# Shaping a nanobody against a polyketide cyclase

The target is a polyketide cyclase from Bacillota.

Target sequence: MVSVSTFAEFDCDIKYVWQAVTSLTDYSWRSGIKNIIIGKDNKQFDEHTKDGFVTHFKITKFKPYDFYEFDMENDNLTGRWKGKFIFSGGRTFVEFTEEASAKKFYIKPFLKAYLKSQQKIYIADLKKKLEKYSHRRNKK

Starting nanobody, numbered sequentially along the chain: QVQLVESGGGLVQPGGRLRLSCAASGFTDDDYAIQWYRQSPGTERELVAAIIISSGRMDYGDSVKGRFTISRDNAKTTVYLEMNSLKPEDTATYYCSAFASMRRYWGRGTQVTVSS

A model of the two together, with the target as the first chain:
Amino acid sequence: MVSVSTFAEFDCDIKYVWQAVTSLTDYSWRSGIKNIIIGKDNKQFDEHTKDGFVTHFKITKFKPYDFYEFDMENDNLTGRWKGKFIFSGGRTFVEFTEEASAKKFYIKPFLKAYLKSQQKIYIADLKKKLEKYSHRRNKK
Amino acid sequence: QVQLVESGGGLVQPGGRLRLSCAASGFTDDDYAIQWYRQSPGTERELVAAIIISSGRMDYGDSVKGRFTISRDNAKTTVYLEMNSLKPEDTATYYCSAFASMRRYWGRGTQVTVSS
């Protein structure tokens, strides 16, 4: 079991951060994602990467503008992702935590560095996505 | 670019032995793992043995424990699978696989046939 967390701050309204993170249809801003296939009742979805990996997700908690949680599973790992969202002082703060276990012993040495790298890429992509909603550009 | 070349397969009688080799090259990663998988027609690939190159940590599938040994040379460029006490059910195509940075690479495979 490895756990990685990241904190980030966005100069925009929480609704834009929440919508970007939780949307299952607006994902073109994410590096490496080919498509997302939505399952029954919108509580399950599969991410297909450009590398050919498929990861299965199940939403376990959905509290708008507050908390988002899902389980994940693919050939290499099982895990859980948690997002906490707070709006304060005109800015949105997030804490994203990912906990994962390797399915095979030879995967374990590579898992933590991989998760840290993926979180870094995700945050960078998200910041680019949300630049147009910064207080300098105000929503319309 | 990662290259994996298997050799050492062949025909052997039950109870015999073989040594497979996997020549691995083209890695830019500081560490990687090598696995042997096997597959008979109509089945999924089965993990046989794996080794983490930097640490030398290894493990085996239950059906081959005590009979097969994975090892590496001093240069860490070749990984071996020593197969002893071979049984007809060990007949398969044996594939070398590499795992680095959460990516997987496959060799072409080498045939092992255990038959009277």

All structures and binding effects here are computed estimates that only experiments could confirm.

## 1. Position 59

Swapping the binder's aspartate 59 to tryptophan is predicted to weaken binding. Both side chains rest against target Phe105, so the large ring finds no new partner, while binder Leu47 and Ala50 lose contact with target Tyr106. The extra bulk may disturb the fit of these neighbors. The starting design remains the current lead.

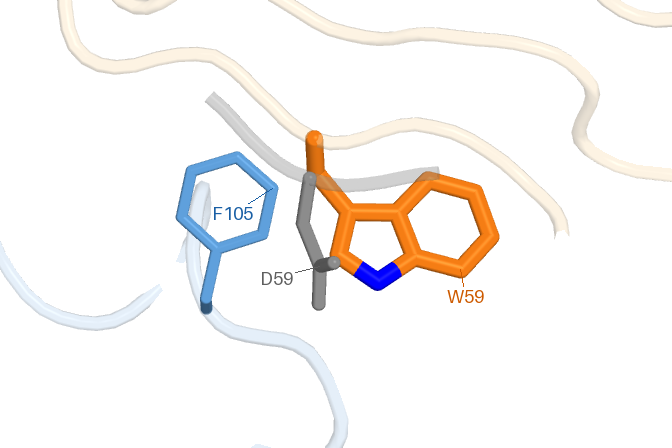
Aspartate 59 to tryptophan beside target Phe105, with the old side chain gray, the new one orange and target residues blue. The close-ups each come from a single predicted structure, whose polar contacts are dashed; the description keeps to bonds found in a majority of the models.

## 2. Positions 35 and 99

This variant changes glutamine 35 to tryptophan and phenylalanine 99 to leucine, and the pair is computed to be highly unfavorable. In the current lead, Gln35 in CDR1 touches target Tyr106, and Phe99 in CDR3 lies against target Asn76, Tyr106, Ile107 and Phe110. The variant has no reliably modelled binding position. Tryptophan could crowd Tyr106, and leucine could cover less of the target than the aromatic ring does, but their effects cannot be separated. Neither swap is kept.

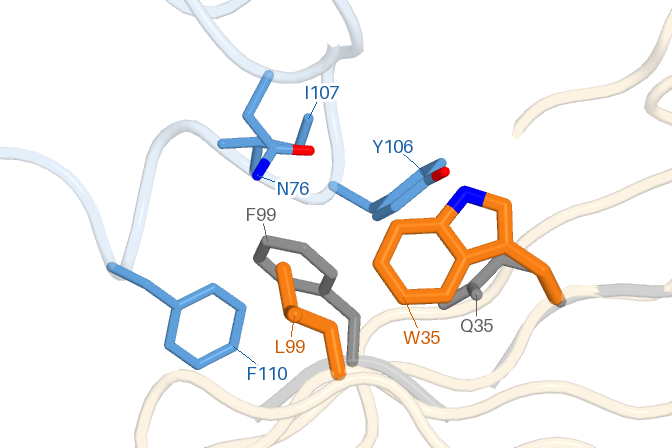
Glutamine 35 to tryptophan and phenylalanine 99 to leucine, laid onto the earlier design's pose, with target Asn76, Tyr106, Ile107 and Phe110.

## 3. Positions 29 and 102

Together, aspartate 29 to asparagine and methionine 102 to phenylalanine are predicted to strengthen binding. Position 29 in CDR1 has no lasting contact with the target in either form. In CDR3, Met102 meets target Asn76, Ile107, Phe110, Leu111 and Tyr114. Phenylalanine retains these partners and also reaches target Leu77, although binder Asp31 loses its hold on target Phe110.

A broad, rigid ring plausibly fills this mostly hydrophobic patch better than a flexible chain, though the paired test cannot assign credit to either swap. Both pass into the current lead.

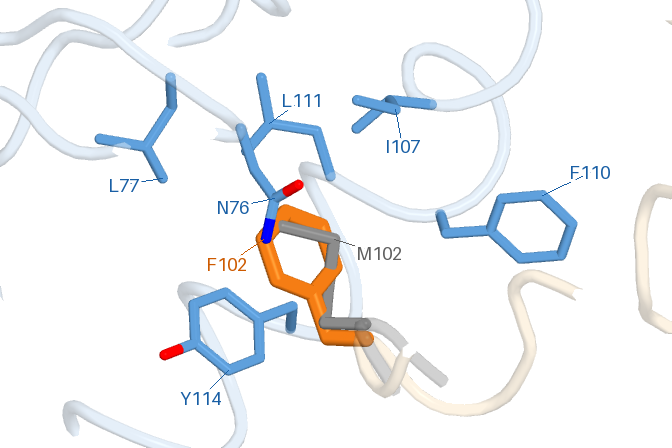
Methionine 102 to phenylalanine among target Asn76, Leu77, Ile107, Phe110, Leu111 and Tyr114.

## 4. Position 35

Glutamine 35 to arginine is predicted to weaken binding sharply. The neutral glutamine sits against target Tyr106, whereas the arginine variant cannot be placed on the target with confidence. Arginine is longer and carries a charge that is costly to bury. Tryptophan is also larger than glutamine, so limited room would fit both variants tried here. Gln35 stays.

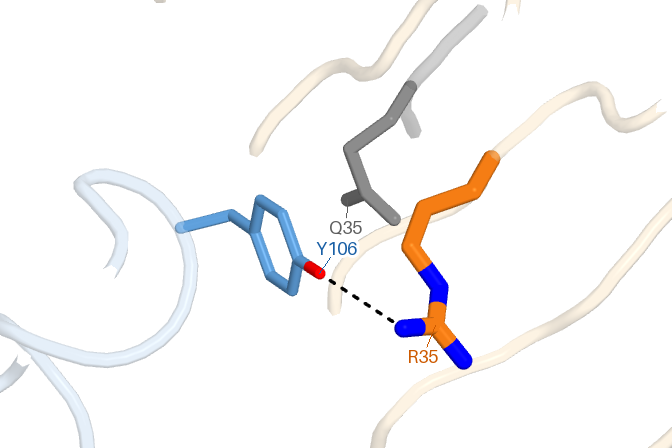
Glutamine 35 to arginine beside target Tyr106.

## 5. Positions 57 and 59

In CDR2, arginine 57 to lysine combined with aspartate 59 to asparagine is computed to be very unfavorable. Both original residues lean on target Phe105, and their replacement leaves the pose uncertain. Lysine lacks arginine's flat guanidinium group, which can stack on a ring, and asparagine removes a negative charge. Either change might matter, but the contacts do not explain so large an effect. The current lead is unchanged.

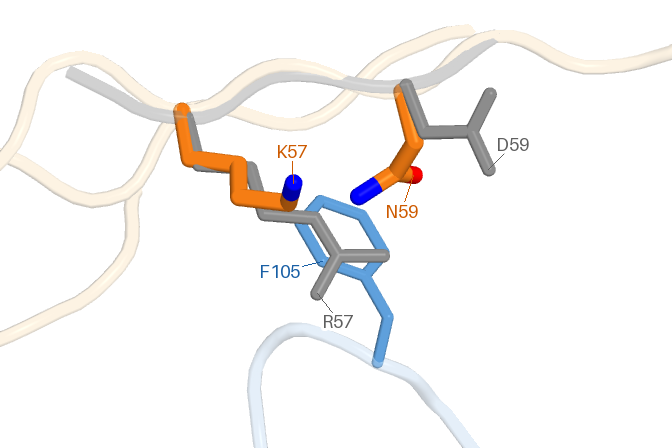
Arginine 57 to lysine and aspartate 59 to asparagine, laid onto the earlier design's pose, with target Phe105.

## 6. Position 100

With alanine 100 to tyrosine, the change is computed to be favorable. Neither side chain touches the target consistently, so direct contacts offer no explanation. The position lies in CDR3 between the binder's Phe99 and Phe102, and one possibility is that tyrosine steadies the loop that presents them. This variant becomes the current lead.

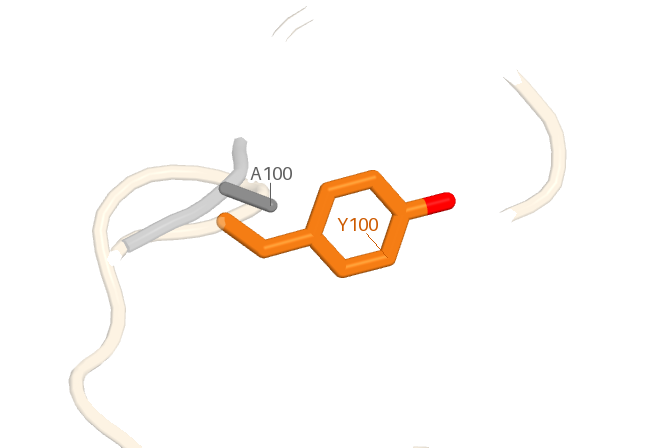
Alanine 100 to tyrosine, with no target residue close enough to be drawn.

## 7. Position 102

A large weakening of binding is predicted for phenylalanine 102 to tyrosine. The ring still meets target Asn76, Ile107, Phe110, Leu111 and Tyr114, but the contact with Leu77 disappears. The only chemical difference is a hydroxyl group, which gains no hydrogen bond to the target. It probably pays a price for leaving water and may keep the ring from settling into the hydrophobic patch. Phe102 is retained.

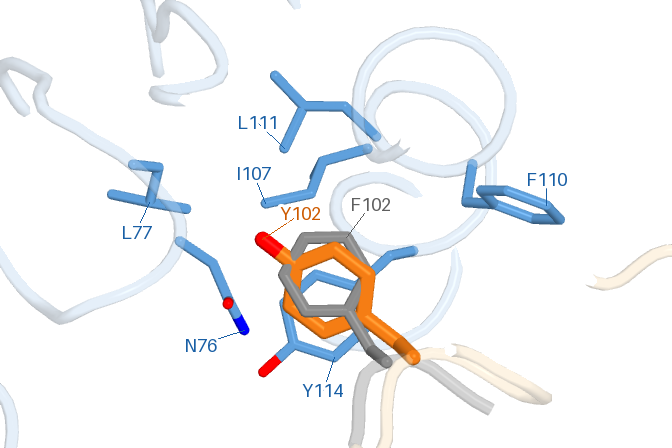
Phenylalanine 102 to tyrosine among target Asn76, Leu77, Ile107, Phe110, Leu111 and Tyr114.

## 8. Position 33

Replacing alanine 33 with methionine is computed to be strongly unfavorable. The methyl group of this CDR1 alanine already reaches target Tyr106, and with methionine no dependable complex emerges. Both side chains are nonpolar, which points to size as the likely difficulty: a longer chain may have nowhere to go. The current lead keeps Ala33.

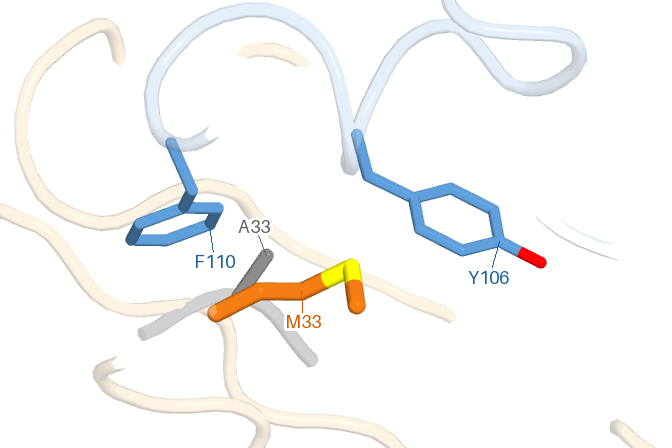
Alanine 33 to methionine near target Tyr106 and Phe110.

## 9. Position 104

Arginine 104 to asparagine, in the binder's CDR3, is predicted to strengthen binding. Arginine forms hydrogen bonds with target Asn76 and Tyr106 and also lies against the Tyr106 ring. Asparagine keeps only the bond to Asn76, but nearby residues gain contacts. The backbone of binder Phe102 now hydrogen-bonds to Asn76, and binder Arg103 rests on target Phe53.

The shorter side chain may let the loop seat itself better, outweighing the contacts given up. Asn104 joins the current lead.

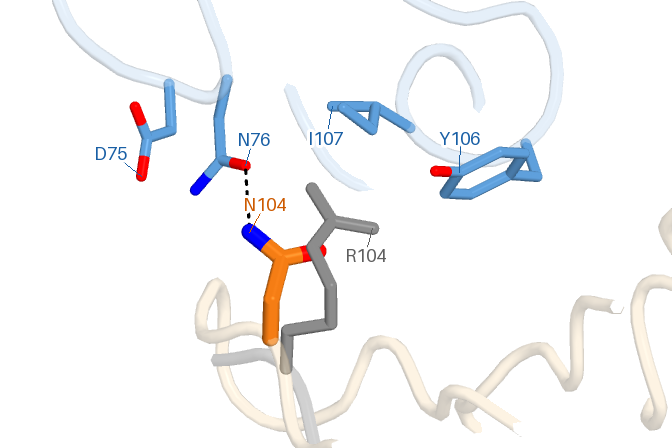
Arginine 104 to asparagine near target Asp75, Asn76, Tyr106 and Ile107.

## 10. Position 31

Aspartate 31 to glutamate is computed to be roughly neutral. This CDR1 residue only grazes target Phe110 before and after the swap. Lengthening the side chain while keeping its charge seems to matter little at the rim of the interface. The current lead continues with Asp31.

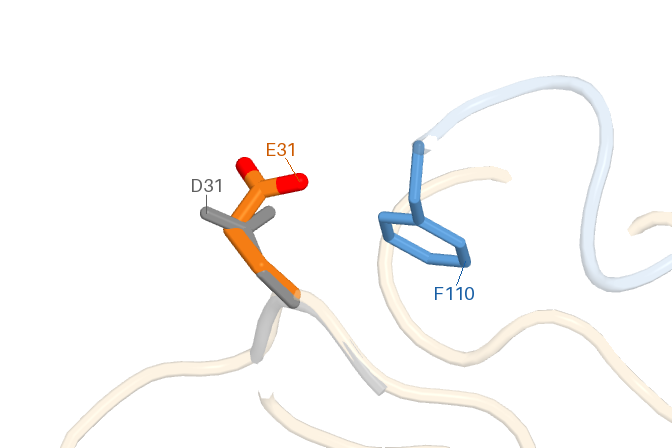
Aspartate 31 to glutamate near target Phe110.

## 11. Position 52

The swap of isoleucine 52 to tyrosine is predicted to weaken binding. This CDR2 isoleucine nestles against target Phe105, Tyr106 and Pro109. Tyrosine keeps the latter two, reaches Phe110, and trades its packing on Phe105 for a hydrogen bond to that residue's backbone. In the binder's framework, Tyr37 gains packing against target Tyr106, and Leu47 against target Phe105.

These additions do not explain the outcome, though the compact, branched isoleucine may simply match the surface better. Ile52 stays.

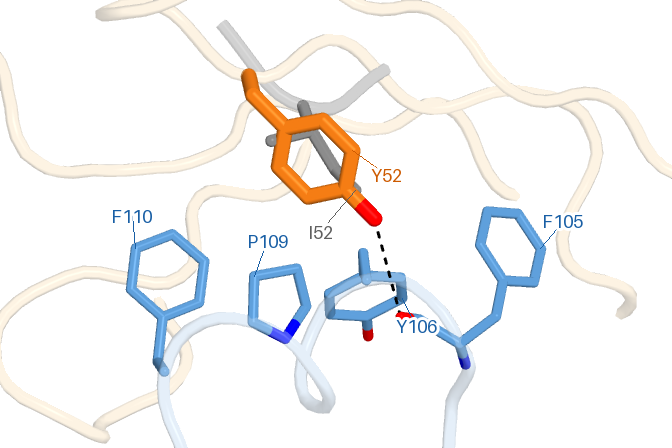
Isoleucine 52 to tyrosine with target Phe105, Tyr106, Pro109 and Phe110.

## 12. Position 103

Changing arginine 103 to threonine is computed to be unfavorable. In the current lead, this CDR3 arginine forms a salt bridge with target Asp51 and lies against target Phe53. Threonine, short and uncharged, maintains neither contact, which probably accounts for the loss. Arg103 is kept.

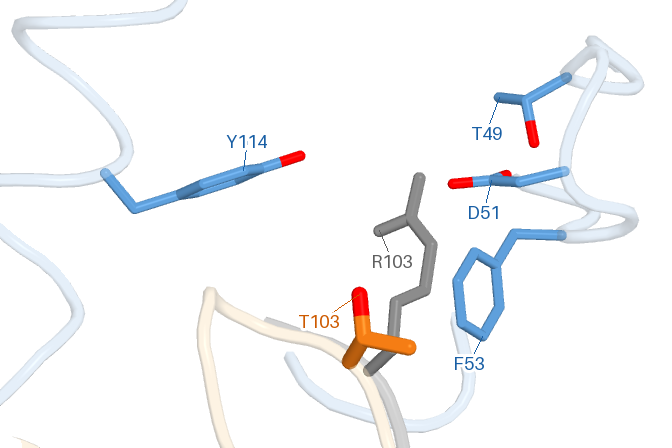
Arginine 103 to threonine near target Thr49, Asp51, Phe53 and Tyr114.

## 13. Position 33

Alanine 33 to tryptophan is predicted to weaken binding severely. The alanine's close contact with target Tyr106 gives way to an unresolved binding arrangement. An aromatic side chain might seem a natural partner for tyrosine, but stacking needs space, and the results for methionine and tryptophan both suggest there is little. The swap is dropped.

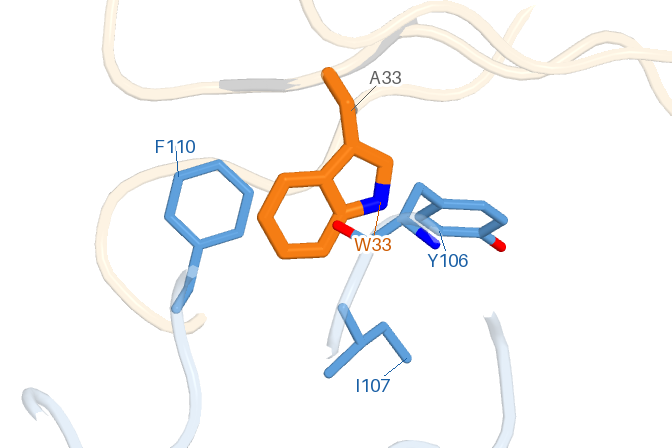
Alanine 33 to tryptophan, laid onto the earlier design's pose, with target Tyr106, Ile107 and Phe110.

## 14. Positions 31 and 33

Combining aspartate 31 to leucine with alanine 33 to leucine is computed to be highly unfavorable. In the current lead, Asp31 brushes target Phe110 and Ala33 touches target Tyr106, but the variant has no trustworthy pose. Crowding at position 33 would agree with the earlier swaps there, although the loss of charge at position 31 could contribute. Neither leucine is carried forward.

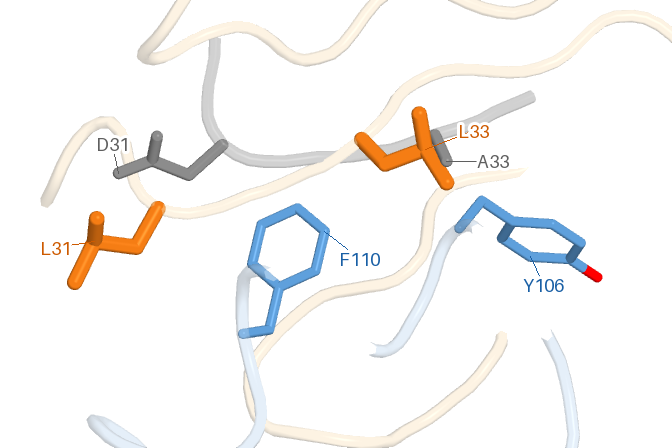
Aspartate 31 to leucine and alanine 33 to leucine near target Tyr106 and Phe110.

## 15. Position 104

Asparagine 104 to threonine leaves predicted binding essentially unchanged. The hydrogen bond to target Asn76 fades to a glancing contact, so that bond appears dispensable. This suggests that the earlier gain at this position owes more to removing the long, charged arginine than to asparagine itself. The current lead retains Asn104.

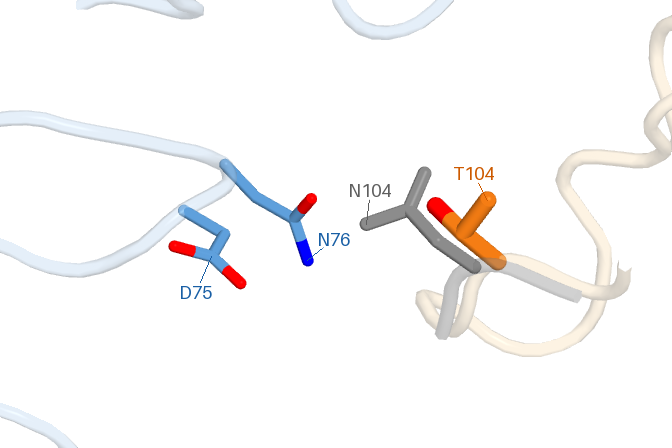
Asparagine 104 to threonine near target Asp75 and Asn76.

## The resulting design

The best design overall is variant 9, which carries aspartate 29 to asparagine, alanine 100 to tyrosine, methionine 102 to phenylalanine and arginine 104 to asparagine. It is predicted to bind far more strongly than the starting nanobody, and its interface is modelled with confidence.

Final sequence: QVQLVESGGGLVQPGGRLRLSCAASGFTNDDYAIQWYRQSPGTERELVAAIIISSGRMDYGDSVKGRFTISRDNAKTTVYLEMNSLKPEDTATYYCSAFYSFRNYWGRGTQVTVSS

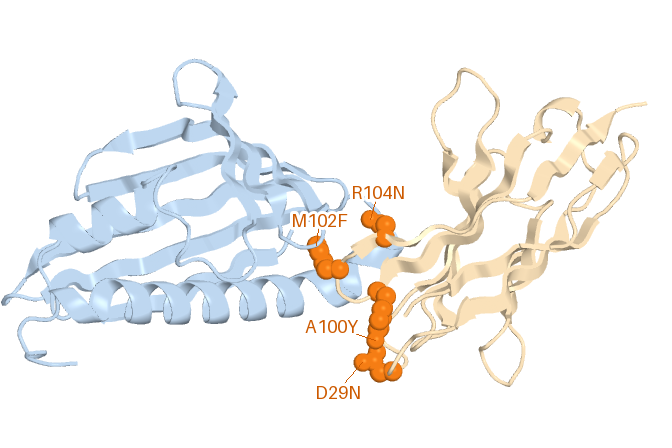
The whole final complex, with the target pale blue, the binder pale orange and the side chains that differ from the start as orange spheres.

## What this target wants from a binder

The predictions favor a close fit around the target's helical stretch from Phe105 to Tyr114. Target Tyr106 is central: binder Tyr37 hydrogen-bonds to it, while Ala33, Gln35, Leu47, Ala50, Ile52 and Phe99 surround it. Among the residues tried, the preferred ones are tiny alanine at 33, neutral glutamine at 35 and branched isoleucine at 52, with aspartate at 59 beside target Phe105.

In CDR3, the predictions favor phenylalanine at 102 for the hydrophobic patch of target Leu77, Ile107, Phe110, Leu111 and Tyr114. They also favor a long, positive side chain at 103 for target Asp51 and Phe53, a short polar one at 104, and tyrosine at 100 despite its lack of steady contact. Phe99 and Arg57 are changed only in paired swaps, so their individual importance remains uncertain.

The changes computed to be worth avoiding are added bulk at binder positions 33, 35, 52 and 59, a hydroxyl on the ring at 102, and loss of the arginine at 103.